The chemical problem at this site on an Actinomycetes thioredoxin is to cover nonpolar side chains while satisfying the polar groups among them. A strand offers backbone hydrogen-bonding groups, and the nearby helices and loops mix hydrophobic surface with glutamine amides. Our binder is a nanobody, numbered sequentially along its chain, as is the target. Nothing here has been made or assayed: structures and binding effects alike are predictions.

Target: MATTELTADTIQKTITENDIVLVDFWADWCGPCKRFGPIFEQSSESHPDVVHAKVDTEAEQQLAAELQITSIPTLMAFREGILVFNQAGALPAPALEQVVDAVKALDMDDVRAQIAAAGAAQS

Starting nanobody: QVQLVESGGGLVQPRGSLRLSCAASGFTKPPLSMSWYRQAPGKEREMVSTIYSAGGDTNYSDSVKGRFTISRDNAKNTVYLHMNSLKPEDTAVYYCNATFLYRNPWGQGTQVTVSS

Backbone model:
Amino acid sequence: MATTELTADTIQKTITENDIVLVDFWADWCGPCKRFGPIFEQSSESHPDVVHAKVDTEAEQQLAAELQITSIPTLMAFREGILVFNQAGALPAPALEQVVDAVKALDMDDVRAQIAAAGAAQS
Amino acid sequence: QVQLVESGGGLVQPRGSLRLSCAASGFTKPPLSMSWYRQAPGKEREMVSTIYSAGGDTNYSDSVKGRFTISRDNAKNTVYLHMNSLKPEDTAVYYCNATFLYRNPWGQGTQVTVSS
């Protein structure tokens, strides 16, 4: 097993200290989460350079609310501390692989430039 | 910029069928997935079906599984929702949604009304 549990106390450090972090938001009562869990675990074994983390939304209700998790499972991906993917639903294995590949292929200078341009337009 | 244009909504009798279309344009790389959502009055928007670019897998909500089929025509950049055995509970505005990295554009929606 290569997945890590996260809590409100640990999530920010994990996101800031690692290049790529995937976060699976789940709960034990959630049937689709049980289908996604094994897919996420296999991804963690295939991509040791990517942090695969899990948040139990029953244990971390306030964290889930702050991140606006309204359905589970939800997958978030962070690259260099920036949220770059957010989709609800249990991704099939090929779709999860495509997300990982797409996140690795991002030009983070371009992403940061787009964020700065959006902030400047608002001011 | 990405544009999603839904069509095919309308009024239908129970047990009837409709096909919704979502024509997508304005991108250089295809989306990671395309989805149909719906929102009935007074309810939250809910996922209906998703088709993924990798592998061609599909997902359906339990409420539509077995009755609805999502498909795509890559040559036309169009995603379809084939709706069969329609029920009054399927009455909603249906929205097309595309998933890219850090942006998830929506269409304007198309009304589906199943008479009771």

## Trial 1: Y52R

Binder Y52, in CDR2, rests against target P92 and A95, where a loop meets a helix. In silico, Y52R should sharply lower affinity. The variant cannot be placed reliably on the target. A flexible, charged side chain is probably a poor substitute for a flat ring on this nonpolar patch.

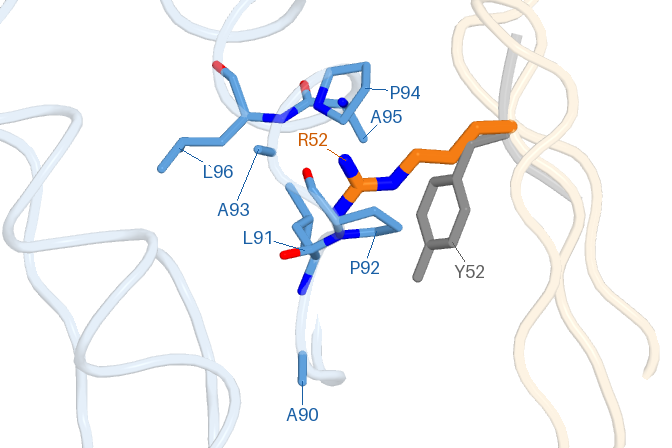
Y52R laid onto the earlier pose near target P92 and A95, with the old side chain gray, the new one orange and target residues blue. Throughout, dashed lines are the polar contacts of just the one model drawn; a bond that most other predictions lack is treated as absent in the text.

## Trial 2: N104H

Binder N104, in CDR3, hydrogen-bonds to the backbone of target N86. The predicted annotation for N104H is affinity-reducing. No dependable pose emerges, perhaps because the bulkier imidazole cannot reproduce the amide's bonding geometry.

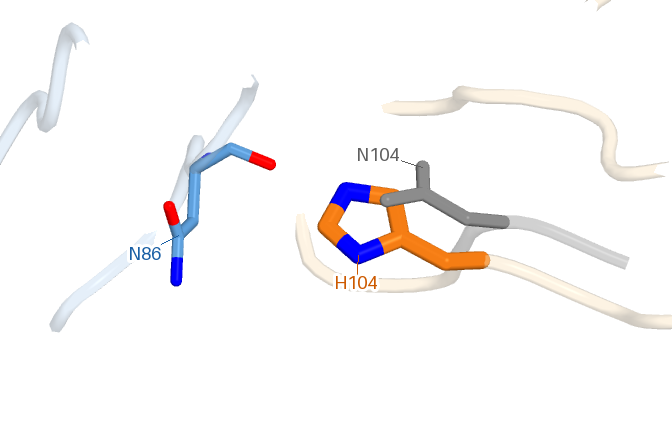
N104H beside target N86.

## Trial 3: S53N

Binder S53, in CDR2, only grazes target Q98. If S53N is engineered in, the target is expected to find the binder an essentially unchanged partner. Asparagine also just brushes Q98, apparently adding nothing, so we keep serine.

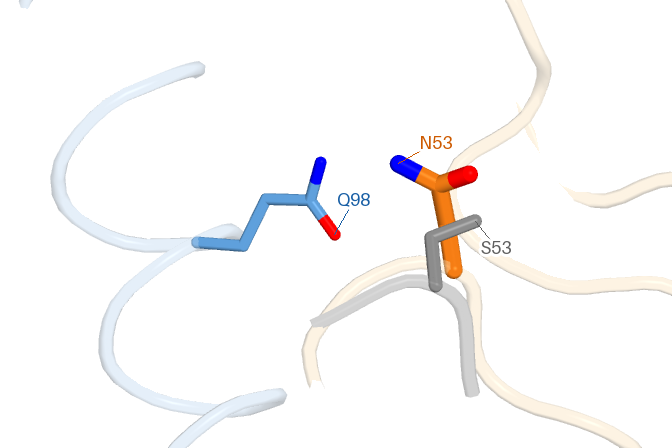
S53N beside target Q98.

## Trial 4: L32T and Y52L

Binder L32, in CDR1, lies against target F85 and Q98, while Y52 covers target P92 and A95. The L32T/Y52L variant behaves in the model as a severely compromised binder. Its pose is uncertain. Both mutations remove nonpolar surface, and we cannot divide the cost between them.

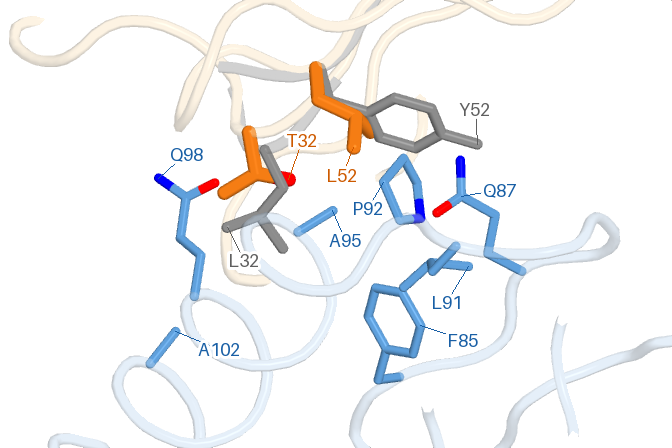
L32T and Y52L laid onto the earlier pose near target F85, Q98, P92 and A95.

## Trial 5: L101M

Binder L101, in CDR3, occupies a hydrophobic patch formed by target F85, A102, V103 and L106. As a result of L101M, predicted affinity increases. Methionine touches the same residues, and the hydrogen bond from binder T99 to target Q87 disappears, so the contacts alone do not explain the gain. A longer, unbranched chain may settle into the patch more comfortably. L101M enters the working design.

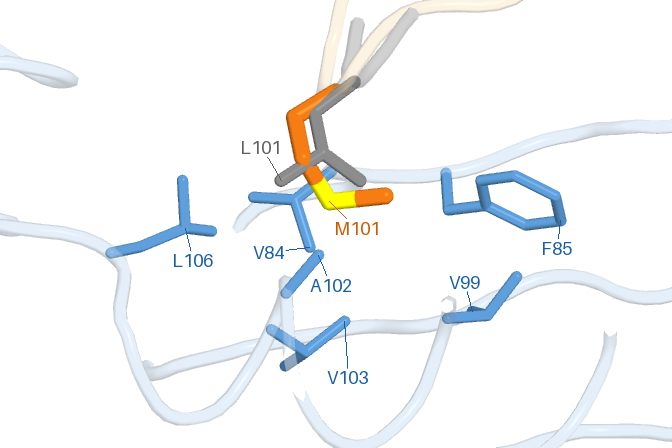
L101M among target F85, A102, V103 and L106.

## Trial 6: Y52P

In the working design, binder Y52 contacts target L91, P92 and A95. The computed affinity of Y52P comes out far behind. The model finds no convincing placement. Proline removes the aromatic surface and constrains the backbone, either of which could disrupt CDR2's fit.

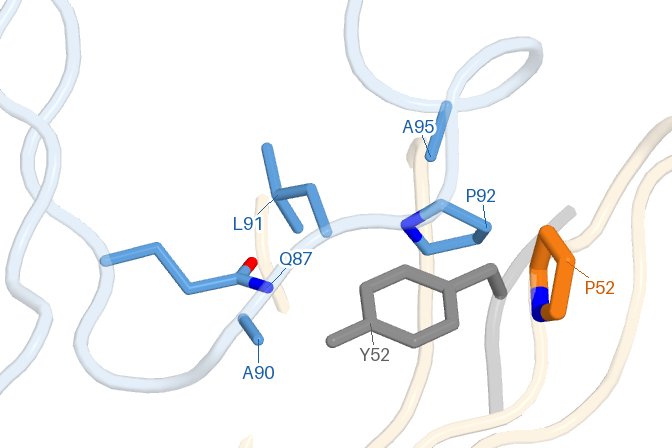
Y52P near target L91, P92 and A95.

## Trial 7: T28S and M101L

Binder T28, in CDR1, has no lasting target contact, and M101 sits against target F85, A102, V103 and L106. In silico, T28S with M101L should lower affinity. S28 remains out of steady contact, leucine meets the same patch, and binder T99 regains its hydrogen bond to target Q87. Since this reverses trial 5, position 101 is the likelier cause, though T28S may contribute.

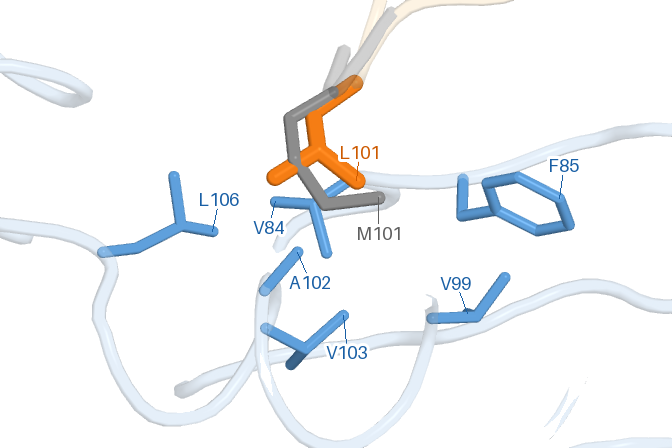
M101L among target F85, A102, V103 and L106.

## Trial 8: D57E and Y102G

Binder D57, in CDR2, touches target P92. Binder Y102, in CDR3, forms a backbone-to-backbone hydrogen bond with target V84 and leans on V84, V111 and Q114. The pair D57E/Y102G earns a predicted annotation of affinity-reducing.

The pose shifts. E57 meets target P94, A95 and Q98, while G102 loses the backbone bond and only skims the target. Binder K29 gains a salt bridge to target D110, and binder S35 replaces S33 as the partner of target Q87. Binder L32 trades target Q98 for A102, and Y52 leaves target P92. Glycine's flexibility may loosen the strand pairing, but neither mutation is isolated.

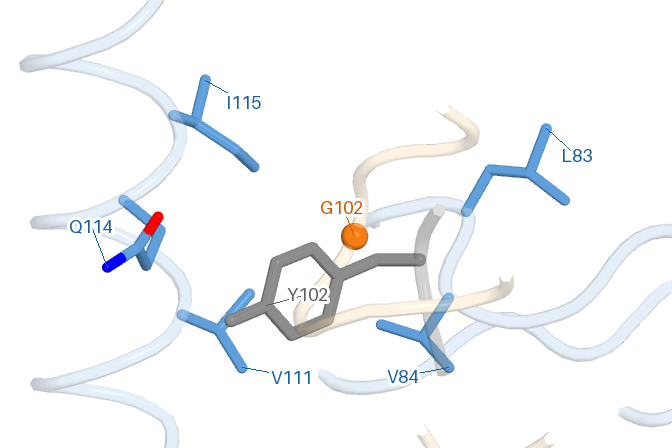
Y102G near target L83, V84, V111, Q114 and I115.

## Trial 9: S53D and T99V

Binder S53 makes glancing contact with target Q98, and binder T99, in CDR3, rests on target F85 and Q87. If S53D and T99V are engineered in, the target is predicted to find the binder a tighter partner.

D53 now lies against Q98 and hydrogen-bonds to it, as suits a carboxylate facing an amide. V99 keeps threonine's contacts, replacing a hydroxyl that no longer bonds to Q87 with a methyl suited to F85. Either change could outweigh the accompanying loss of binder N59's hydrogen bond to the target A90 backbone. Both join the working design.

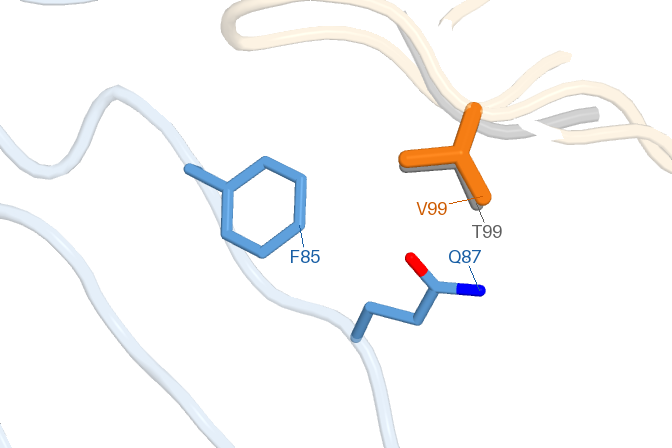
T99V against target F85 and Q87.

## Trial 10: Y52L and D53H

Binder Y52 covers target P92 and A95, and its neighbor D53 hydrogen-bonds to target Q98. In the model, Y52L/D53H behaves as a much weaker binder. No trustworthy pose is found. Losing the ring may suffice, as trials 1 and 6 suggest, so histidine's own effect is unknown.

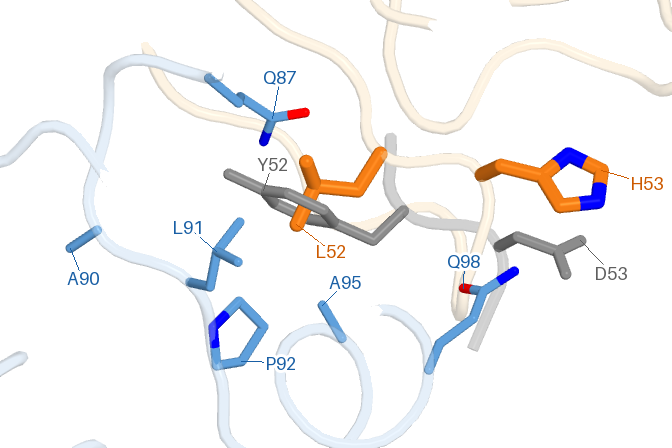
Y52L and D53H near target P92, A95 and Q98.

## Trial 11: D53G

Binder D53 both touches and hydrogen-bonds to target Q98. With D53G, computed affinity decreases. Glycine scarcely reaches Q98, and the bond is gone. This supports a role for aspartate, although added backbone flexibility could also matter.

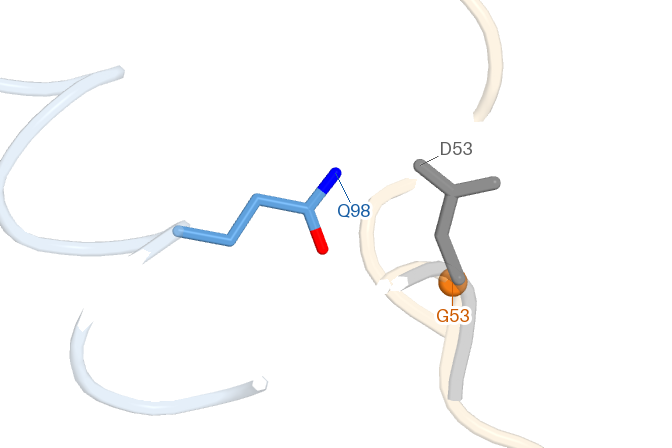
D53G beside target Q98.

## Trial 12: Y52I

The ring of binder Y52 lies over target P92 and A95. Set against the working design, Y52I comes out far behind in predicted affinity. Its binding mode is unresolved. Hydrophobicity alone seems insufficient: a branched aliphatic chain lacks the broad face that an aromatic ring presents to proline.

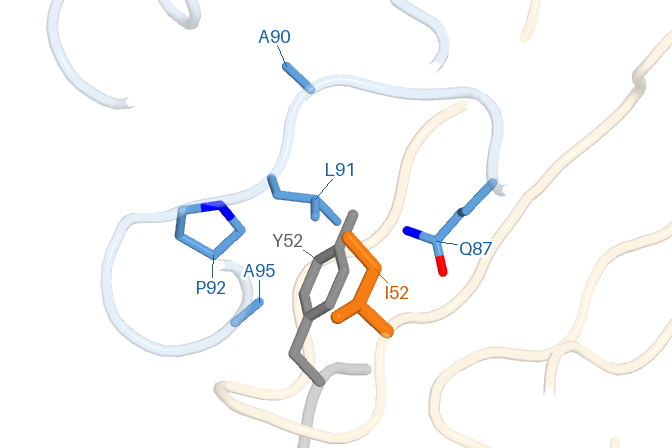
Y52I near target L91, P92 and A95.

## Trial 13: T50L

Binder T50, in CDR2, lightly brushes target Q87. In silico, T50L should reduce affinity. Leucine's contact is equally marginal, leaving the decline unexplained. The larger side chain may crowd its neighbors in the binder.

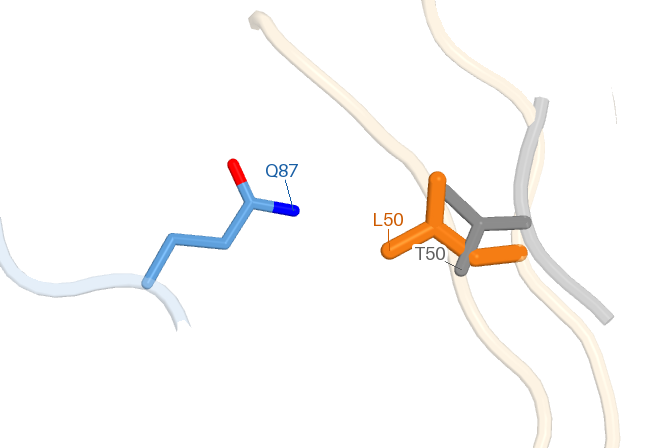
T50L beside target Q87.

## Trial 14: M101L

Binder M101 fills the patch of target F85, A102, V103 and L106. The computed annotation for M101L, this time alone, is affinity-reducing. Leucine retains all these partners. Together with trial 5, this points to side-chain shape as methionine's advantage.

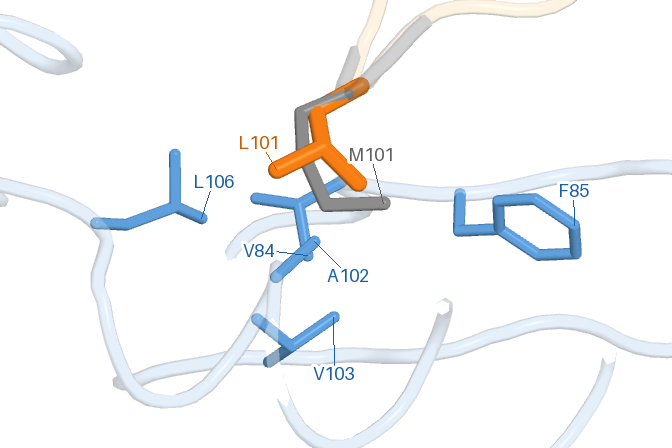
M101L against target F85, A102, V103 and L106.

## Trial 15: L32N and Y52N

Binder L32 contacts target F85 and Q98, and Y52 contacts target P92 and A95. Given L32N and Y52N, the target is expected to find the binder a far looser partner. The variant has no credible pose. Small polar amides probably cover these surfaces poorly, but L32 is never changed alone, so its importance remains uncertain.

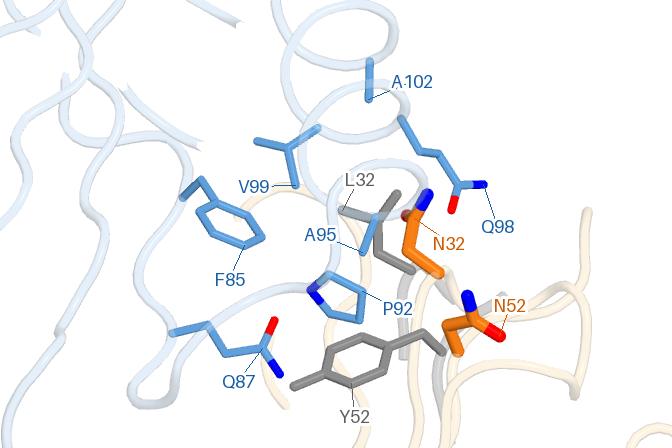
L32N and Y52N laid onto the earlier pose near target F85, Q98, P92 and A95.

## Trial 16: Y102V

Binder Y102 pairs its backbone with target V84, touches V84, V111 and Q114, and here also hydrogen-bonds to Q114. Variant Y102V behaves in the model as an improved binder. Valine keeps the backbone bond and the V111 contact but gives up the rest, so added contacts at this position cannot explain the gain. Its β-branching favors an extended backbone and may steady the pairing, which glycine would not. Y102V is carried forward.

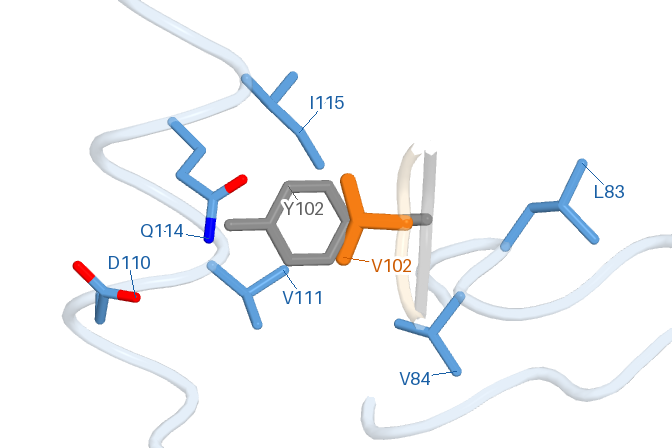
Y102V near target V84, V111 and Q114.

## What the predictions favor

The best design combines S53D, T99V, L101M and Y102V. It is predicted to bind far better than the starting nanobody, with a confidently modelled interface.

Final nanobody: QVQLVESGGGLVQPRGSLRLSCAASGFTKPPLSMSWYRQAPGKEREMVSTIYDAGGDTNYSDSVKGRFTISRDNAKNTVYLHMNSLKPEDTAVYYCNAVFMVRNPWGQGTQVTVSS

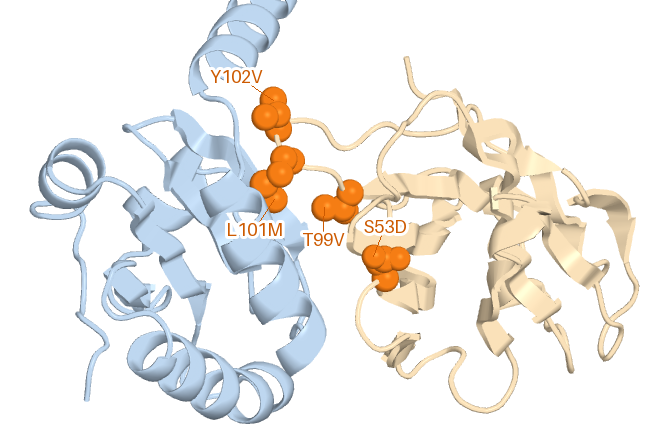
The final complex, with the target pale blue, the binder pale orange and side chains that differ from the start as orange spheres.

The predictions favor a CDR3 that follows the target's strand, with valine at binder 102 bonding through its backbone to target V84, and asparagine at 104 bonding to the backbone of target N86. The hydrophobic surface around target F85 takes methionine at binder 101 in preference to leucine, with L32 and V99 alongside, though neither is tested alone. Binder S33 and R103 supply hydrogen bonds to target Q87 and Q114, respectively.

In CDR2, the predictions favor tyrosine at 52 over target P92 and A95, and aspartate at 53 facing target Q98, which also bonds to the backbone of binder A54. They argue most strongly against replacing Y52, although no other aromatic residue is tried. They also disfavor leucine at 50, histidine at 104, glycine at 53 and, less certainly, glycine at 102.